# Side-chain swaps in a minibinder against formiminotetrahydrofolate cyclodeaminase

The target is formiminotetrahydrofolate cyclodeaminase from the Rhizobium/Agrobacterium group.

Target sequence: MDLQDIDLKTMLAQIGRASPSISGSTAALVAGQLGIAMARMAFEVSHKRGSDTELVTERLDFLLAQIKKATEDDRVASMALIEAYHQNSSAADRKSVLIDATRAPLAAAHLLVELLELLDGDASKVASDVASDFDGGVELISAAFAAVMMAVESNLRDDDAQLIRARTQSSQSSLSVRAERTIQRLRQDRSK

Starting binder sequence: MSTRFSWGQIYSALEDAFLKAEDEDAYDAAKERKEELLKAAGDNPEQRELIKETFEEFMSSNR

The two are predicted to dock like this:
């Protein structure tokens, strides 16, 4: 069953337990999608106020579709890793699953940073009476990014993750720099 | 009908191929993935340029 087919009550029950069927990184990405919806609301209201937001909304919808897919990919990969640890799988078998479980949240992180950069570029178009919805959306997306990068770091503490760490280090550094800079700009504009 | 990609999708696809390949094949796997993305994008010049630019950034960052 896809995440989009699960009601909120069921999703909370599948996360908040000792043997979850939805991982923490996947749950964080769902929260990020709610943040995207809040930013979308802000642009839609601003459009009704006369702001030229149709292009940013179209781009946001395109990225959201990709983030939804990345969220499902993360669910599959993170559950496979959890199962591999529960099965006490060999180091060789665990390595393949660990690659997928590291790549999936990184893929989501790339999309979240691209989304944050889109929001930063169009933040001035947001009407003042929905600024709090836009700002709240930014915070949820930022929290989703932080949480998926925490999942990456957690997976890379595995003794068998040395090559994975080496091959993803450039991506992790670039994403962190871009995210920090973009989020800082969005927060500074908020205070003005 | 051609497929449209964001920058983040392209980078992630290249990284996926790079990460899953054996050490000696990793850069070639990324190059092969670039060609697959170009094929999927078809004759869309904006998409082809985005894929090429993203690939150059990927290769530069992972040298």
């Amino acid at each position: 069953m896809d995440l989009q087919d699960i009601d909120l009550k069921t999703m909370l029950a599948q996360i908040g337990r000792a043997s979850p069927s939805i991982s923490g990184s996947t749950a964080a990405l769902v929260a990020g999608q709610l943040g995207i919806a809040m930013a979308r609301m802000a642009f839609e209201v601003s459009h009704k106020r006369g702001s030229d937001t149709e292009l940013v909304t179209e781009r946001l919808d395109f990225l959201l579709a990709q983030i939804k897919k990345a969220t499902e990919d993360d669910r599959v990969a993170s559950m496979a890793l959890i199962e591999a640890y529960h099965q006490n799988s060999s180091a060789a078998d665990r390595k393949s699953v660990l690659i997928d479980a590291t790549r999936a949240p990184l893929a989501a992180a790339h999309l979240l940073v691209e989304l944050l950069e889109l929001l930063d570029g169009d933040a001035s178009k947001v009407a003042s009476d929905v600024a709090s919805d836009f700002d709240g959306g930014v915070e949820l997306i930022s929290a989703a990014f932080a949480a998926v990068m925490m999942a990456v770091e957690s997976n890379l503490r595995d003794d068998d993750a040395q090559l994975i760490r080496a091959r993803t280090q450039s991506s992790q550094s670039s994403l962190s720099v871009r995210a920090e800079r973009t989020i800082q700009r969005l927060r500074q504009d908020r205070s003005k | 009908m051609s497929t449209r990609f964001s920058w983040g999708q392209i980078y992630s696809a290249l990284e996926d191929a790079f990460l899953k390949a054996e050490d000696e094949d990793a850069y070639d796997a990324a190059k092969e993935r670039k060609e697959e993305l170009l094929k999927a994008a078809g004759d869309n010049p904006e998409q082809r340029e985005l894929i090429k630019e993203t690939f150059e950034e990927f290769m530069s960052s992972n040298r």

All structures and outcomes here are computed predictions, with no affinity measurements behind them.

## 1. Ser61Ile

Ser61Ile, in the binder's third helix, comes out ahead of the starting design in the prediction. Serine makes a backbone hydrogen bond to target Ser170, whereas isoleucine rests its branched side chain against target Ser170 and Ser174. Binder Tyr11 also gains a hydrogen bond to target Ser171. The small target serines probably leave room for a larger, nonpolar partner. This design becomes the parent, the sequence on which further swaps are made.

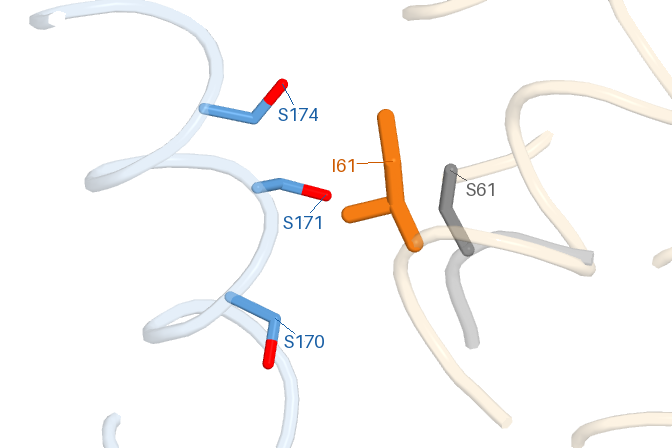
Ser61Ile beside target Ser170, Ser171 and Ser174, with the old side chain in gray, the new one in orange and target residues in blue. Dashes in these pictures mark polar contacts in a single prediction; the discussion ignores those that don't recur across predictions.

## 2. Tyr11His/Ala21Gln

With Tyr11His/Ala21Gln, the design scores far below the parent in the prediction. The parent's Tyr11, in the first helix, lies against target His110 and Ser171 and hydrogen-bonds to the latter. Its Ala21, in the following loop, makes a backbone hydrogen bond to target Arg167. The variant cannot be placed reliably on the target, so its contacts are unknown and neither swap can be singled out. Both are dropped.

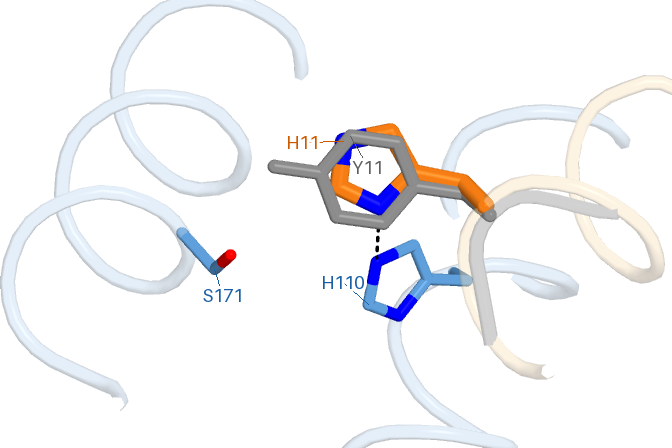
Tyr11His with target His110 and Ser171.

## 3. Gln9Val/Phe18Glu

Predicted affinity falls sharply with Gln9Val/Phe18Glu, both in the first helix. Binder Gln9 touches target Phe62 and hydrogen-bonds to target Gln66, while binder Phe18 leans against target Arg167. Valine has no polar side-chain group, and glutamate replaces a broad ring with a charge. Either could be costly, but the model finds no trustworthy binding arrangement in which to tell. The parent stays.

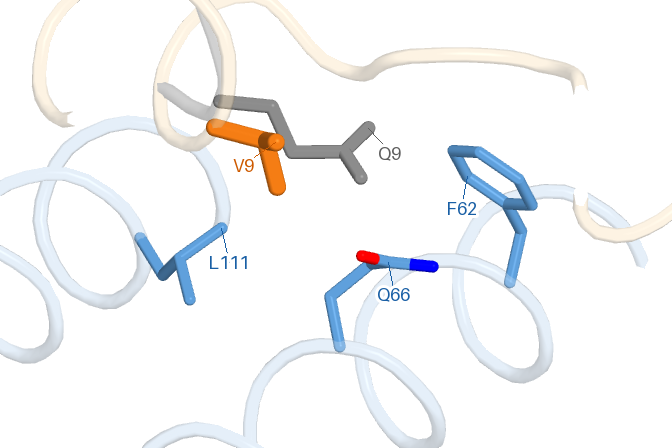
Gln9Val near target Phe62, Gln66 and Leu111.

## 4. Gln9Glu

Gln9Glu leaves the modelled interaction essentially unchanged. Glutamate has nearly the shape of glutamine and keeps both the hydrogen bond and the close contact with target Gln66, although the contact with target Phe62 disappears. The position seems to accept a neutral or an acidic group, provided it can pair with the target's amide. The parent keeps Gln9.

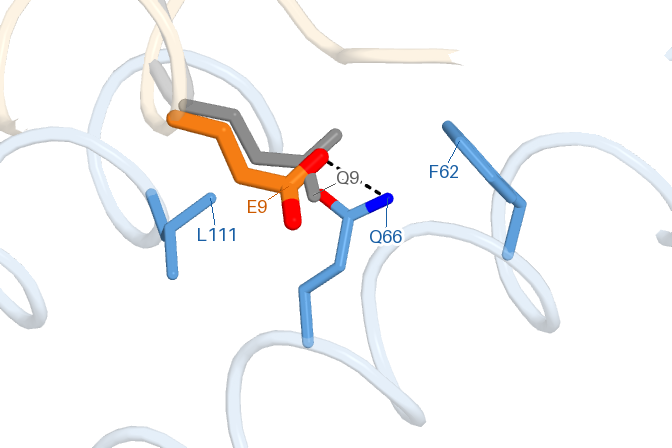
Gln9Glu near target Phe62, Gln66 and Leu111.

## 5. Ala26Met

Ala26Met, in the second helix, is predicted to stabilize the complex. Alanine only grazes target Arg167, but the longer methionine settles against it, and binder Leu19 comes into contact with the same residue. Arginine has a hydrocarbon stem and a flat charged head, both of which can lie against nonpolar groups, so fuller coverage is a likely source of the gain. Met26 joins the parent.

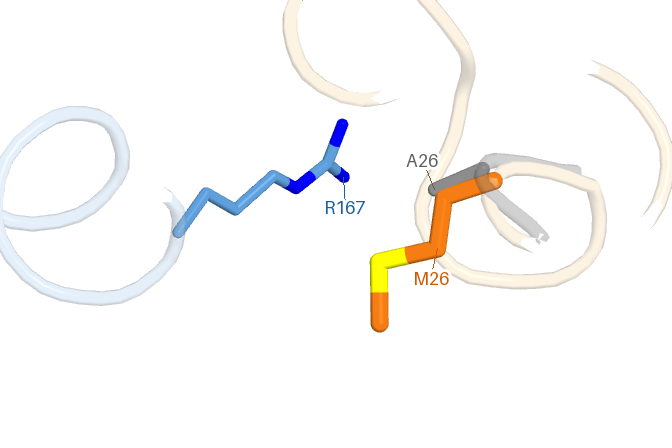
Ala26Met next to target Arg167.

## 6. Glu57Lys/Phe58Val

The modelled interaction gets much weaker with Glu57Lys/Phe58Val, neighbors in the third helix. Binder Glu57 forms a salt bridge with target Arg178, and lysine would put a positive charge opposite that arginine. Binder Phe58 only brushes target Ser171, though its ring may help support the binder's own fold. With no dependable model of the variant complex, both explanations remain conjecture. Neither swap is kept.

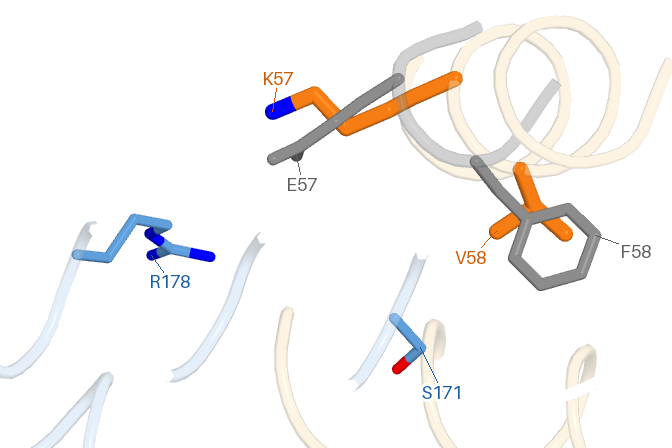
Glu57Lys/Phe58Val with target Ser171 and Arg178.

## 7. Arg4Lys/Leu19Val

Arg4Lys/Leu19Val comes out behind the parent in the prediction. In the binder's N-terminal loop, arginine rests on target Phe62, which lysine scarcely reaches. Near the end of the first helix, leucine nestles among target Ile99, Ile164, Arg167 and Thr168, whereas the shorter valine retains only the backbone hydrogen bond to Arg167. Leaving this largely nonpolar patch uncovered is a plausible cost, although the two swaps are not separated. The parent is retained.

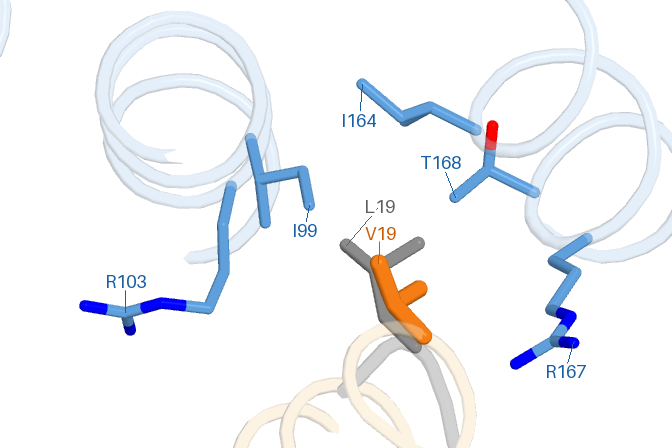
Leu19Val with target Ile99, Arg103, Ile164, Arg167 and Thr168.

## 8. Glu22Trp/Ile61Ser

Glu22Trp/Ile61Ser is predicted to destabilize the complex severely. At binder loop position 22, tryptophan makes no more than the glancing contact with target Arg167 that glutamate does. Restoring binder Ser61 trades the fit against target Ser170 and Ser174 for a backbone hydrogen bond, and binder Tyr11 loses its bond to target Ser171. Binder Trp7 also loses side-chain contact with target His110 and Glu114. Design 1 suggests that the reversal explains part of the loss, but the tryptophan at 22 may add to it. Both swaps are discarded.

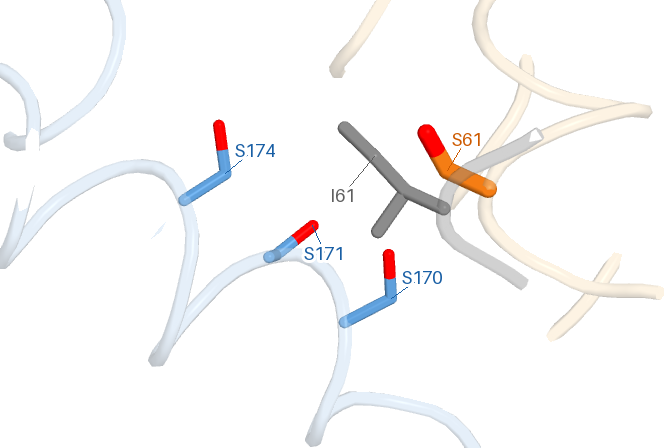
Ile61Ser beside target Ser170, Ser171 and Ser174.

## 9. Leu14Ala

Predicted affinity holds about steady with Leu14Ala. Although this position lies in the first helix, neither side chain has a lasting contact with the target. Neighboring binder Glu15 loses its hydrogen bond to target Ser171 at no evident cost, which suggests that this bond is dispensable. The parent keeps its leucine.

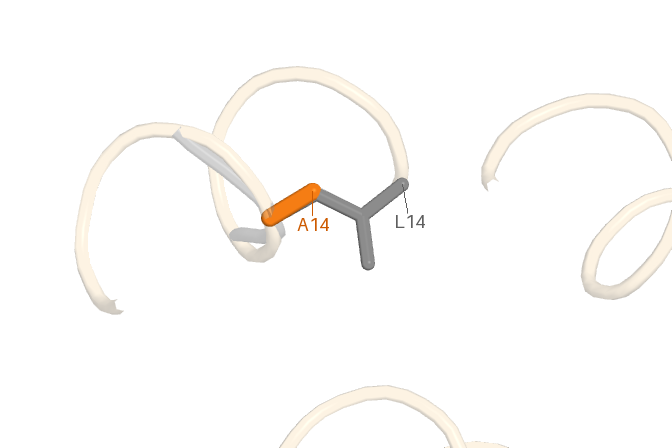
Leu14Ala, with no target residue close enough to be drawn.

## 10. Tyr11His/Ser12Trp

Tyr11His/Ser12Trp, in the middle of the first helix, falls far behind in the prediction. Histidine still touches target His110 and Ser171, but hydrogen-bonds to His110 instead of Ser171. Where serine meets only target Ala107, tryptophan also spreads over target Arg103, Leu106 and His110. Meanwhile, binder Asp16 loses its snug contact with target Arg103, and binder Leu19 slips off target Ile99. The bulky ring may disturb the seating of the helix, or the missing tyrosine may matter more. The parent is unchanged.

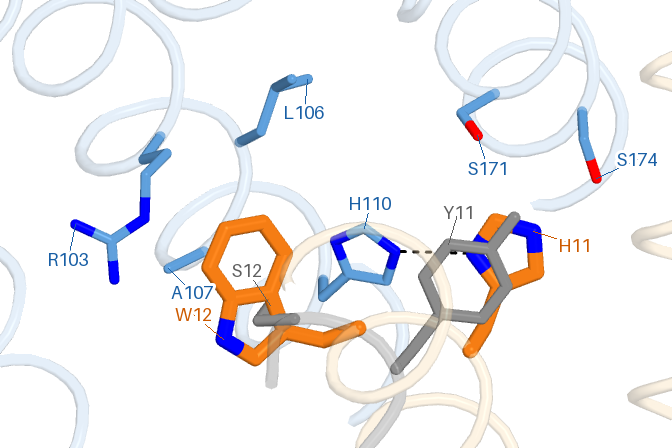
Tyr11His/Ser12Trp with target Arg103, Leu106, Ala107, His110, Ser171 and Ser174.

## 11. Tyr11Asn

Tyr11Asn makes the modelled interaction much weaker. Asparagine still meets target His110 but loses both the contact and the hydrogen bond with target Ser171. In the third helix, binder Ile61 leaves target Ser174, and binder Asn62 loses its own bond to target Ser171. This lone swap shows that position 11 matters in itself, probably because tyrosine's ring and distal hydroxyl span two target helices. That reading also fits the histidine-containing designs 2 and 10. Tyr11 stays.

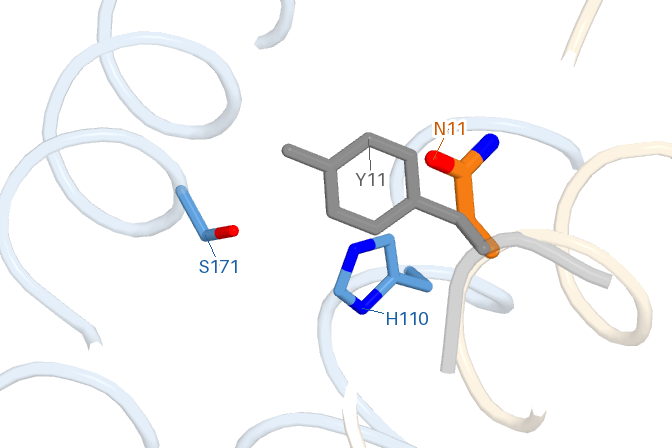
Tyr11Asn with target His110 and Ser171.

## 12. Gly8His

Gly8His, near the start of the first helix, scores far below the parent in the prediction. Glycine contributes just a backbone hydrogen bond to target Glu114. Histidine hydrogen-bonds to target Gln66 and Glu114 and presses against target His110 and Leu111, but binder Ser6 and Trp7 both lose their hydrogen bonds to that glutamate. The ring probably wedges the helix away from a close approach, costing more than its new contacts repay. The swap is dropped.

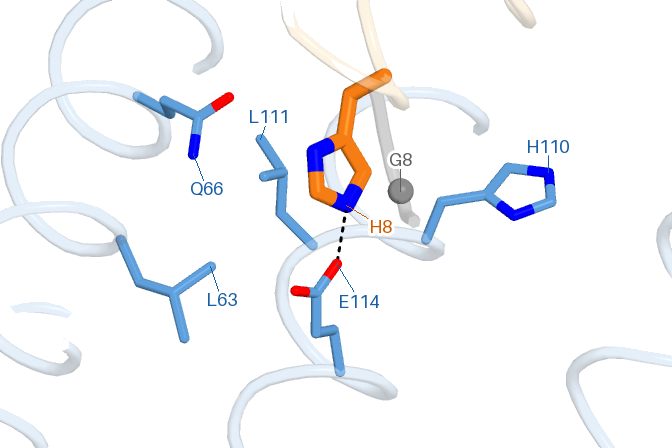
Gly8His among target Leu63, Gln66, His110, Leu111 and Glu114.

## 13. Lys20Arg/Glu24Gly

Predicted affinity rises with Lys20Arg/Glu24Gly. At the end of the first helix, arginine keeps lysine's contact with target Ile99 and forms a salt bridge to target Asp100 that the parent lacks, while remaining near the like charge of target Arg103. Binder position 24 has no persistent target contact with either residue, though glycine might ease the turn of its loop. The salt bridge is a plausible contributor, but lysine makes it in some other models, and neither swap is tested alone. Both pass into the parent.

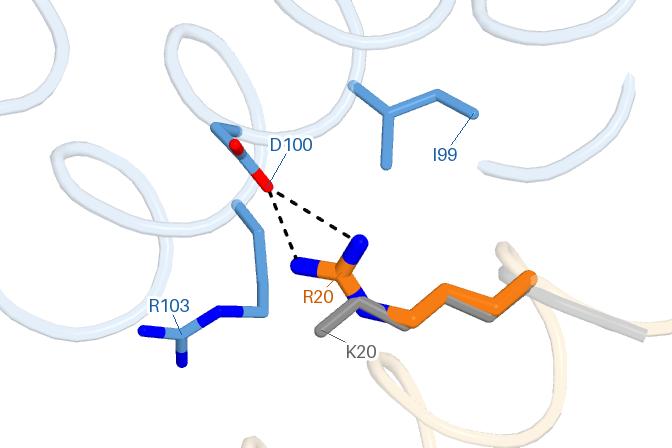
Lys20Arg with target Ile99, Asp100 and Arg103.

## 14. Gly8Ala/Phe18Tyr

Gly8Ala/Phe18Tyr comes out about level with the parent in the prediction. Alanine keeps the backbone hydrogen bond to target Glu114 and sets its methyl group against target His110 and Leu111, although binder Ser6 loses its bond to the glutamate. Tyrosine reproduces phenylalanine's contact and backbone hydrogen bond with target Arg167. Unless the effects cancel, position 8 has room for a methyl group and position 18 accepts either ring. Neither swap is carried forward.

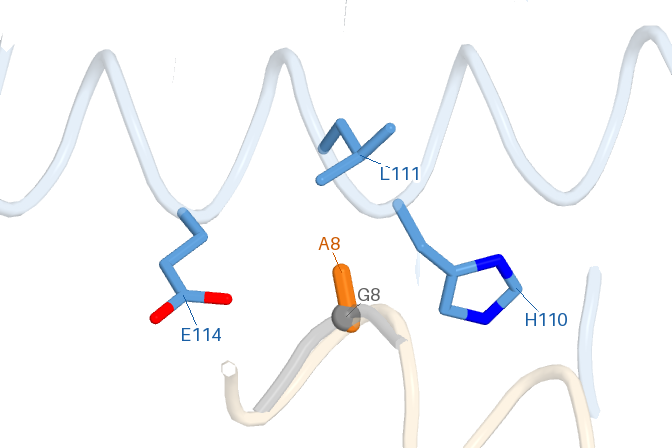
Gly8Ala beside target His110, Leu111 and Glu114.

## 15. Glu53Asp

Glu53Asp, in the third helix, makes no appreciable difference to the modelled interaction. The swap shortens the side chain while preserving its charge, and neither residue engages the target consistently, so there is little at the interface to gain or lose. The parent retains Glu53.

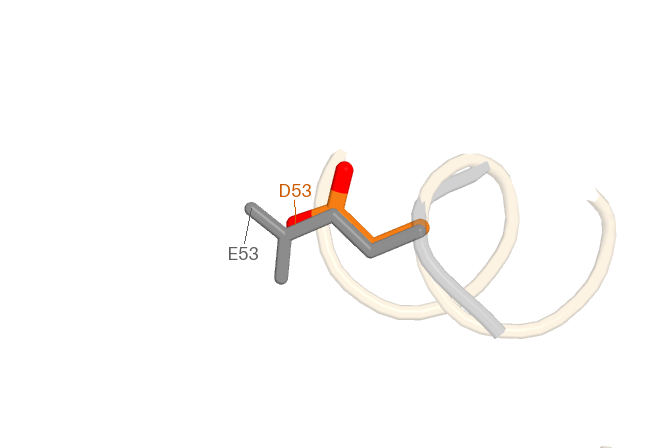
Glu53Asp, with no target residue near enough to be shown.

## 16. Leu19Ile

With Leu19Ile, the design scores about the same as the parent in the prediction. Isoleucine gives up leucine's side-chain contacts with target Ile164 and Arg167, but still reaches target Ile99 and Thr168 and keeps the backbone hydrogen bond to Arg167. The valine of design 7 reaches none of these with its side chain, so sufficient nonpolar bulk may matter more here than exact branching. Leu19 remains.

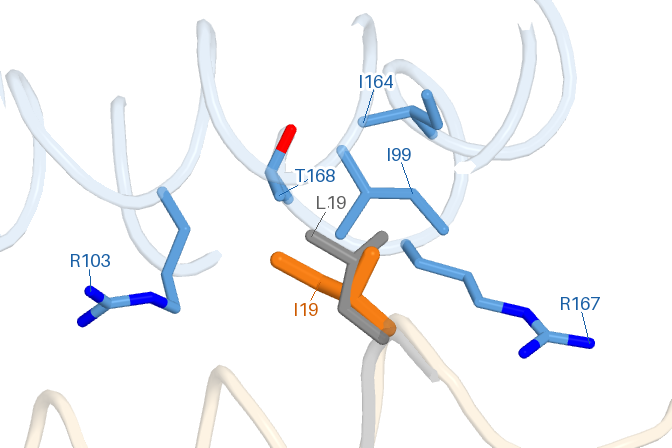
Leu19Ile with target Ile99, Arg103, Ile164, Arg167 and Thr168.

## The final design and what the target favors

The best design overall is design 13, which carries Lys20Arg/Glu24Gly/Ala26Met/Ser61Ile. It scores far above the starting design in the prediction, and its interface is modelled with confidence.

Final binder sequence: MSTRFSWGQIYSALEDAFLRAEDGDMYDAAKERKEELLKAAGDNPEQRELIKETFEEFMSINR

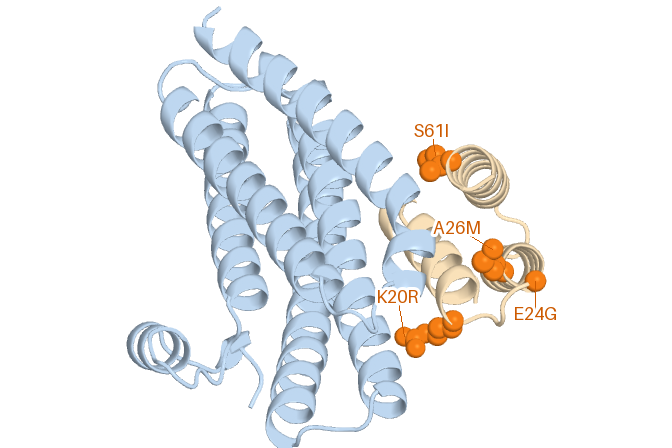
The final complex, with the target in pale blue, the binder in pale orange and side chains that differ from the start as orange spheres.

The binder's first helix carries most of the interface. At its start, the predictions favor a small residue at position 8, glycine or perhaps alanine, which lets the backbone there and at Trp7 bond to target Glu114. Binder position 9 takes glutamine or glutamate opposite target Gln66, and position 11 favors tyrosine, spanning target His110 and Ser171. Farther along, the better-scoring designs have an aromatic ring at 18 against target Arg167 and leucine or isoleucine at 19 against target Ile99 and Thr168.

Around this helix, the clearest predicted gains come from nonpolar side chains that fill gaps: binder Met26 against target Arg167, and binder Ile61 against target Ser170 and Ser174. The favored design also pairs binder Asp16, Arg20, Asp23 and Glu57 with target Arg103, Asp100, Arg167 and Arg178, respectively, though no design isolates the worth of these salt bridges.

The predictions most clearly disfavor histidine's bulk at binder position 8 and asparagine's short reach at 11. Tryptophan at 12, valine at 19 and a charge reversal at 57 also call for caution, on the weaker evidence of paired swaps. Added contacts appear to help this interface when they leave the first helix seated as it is.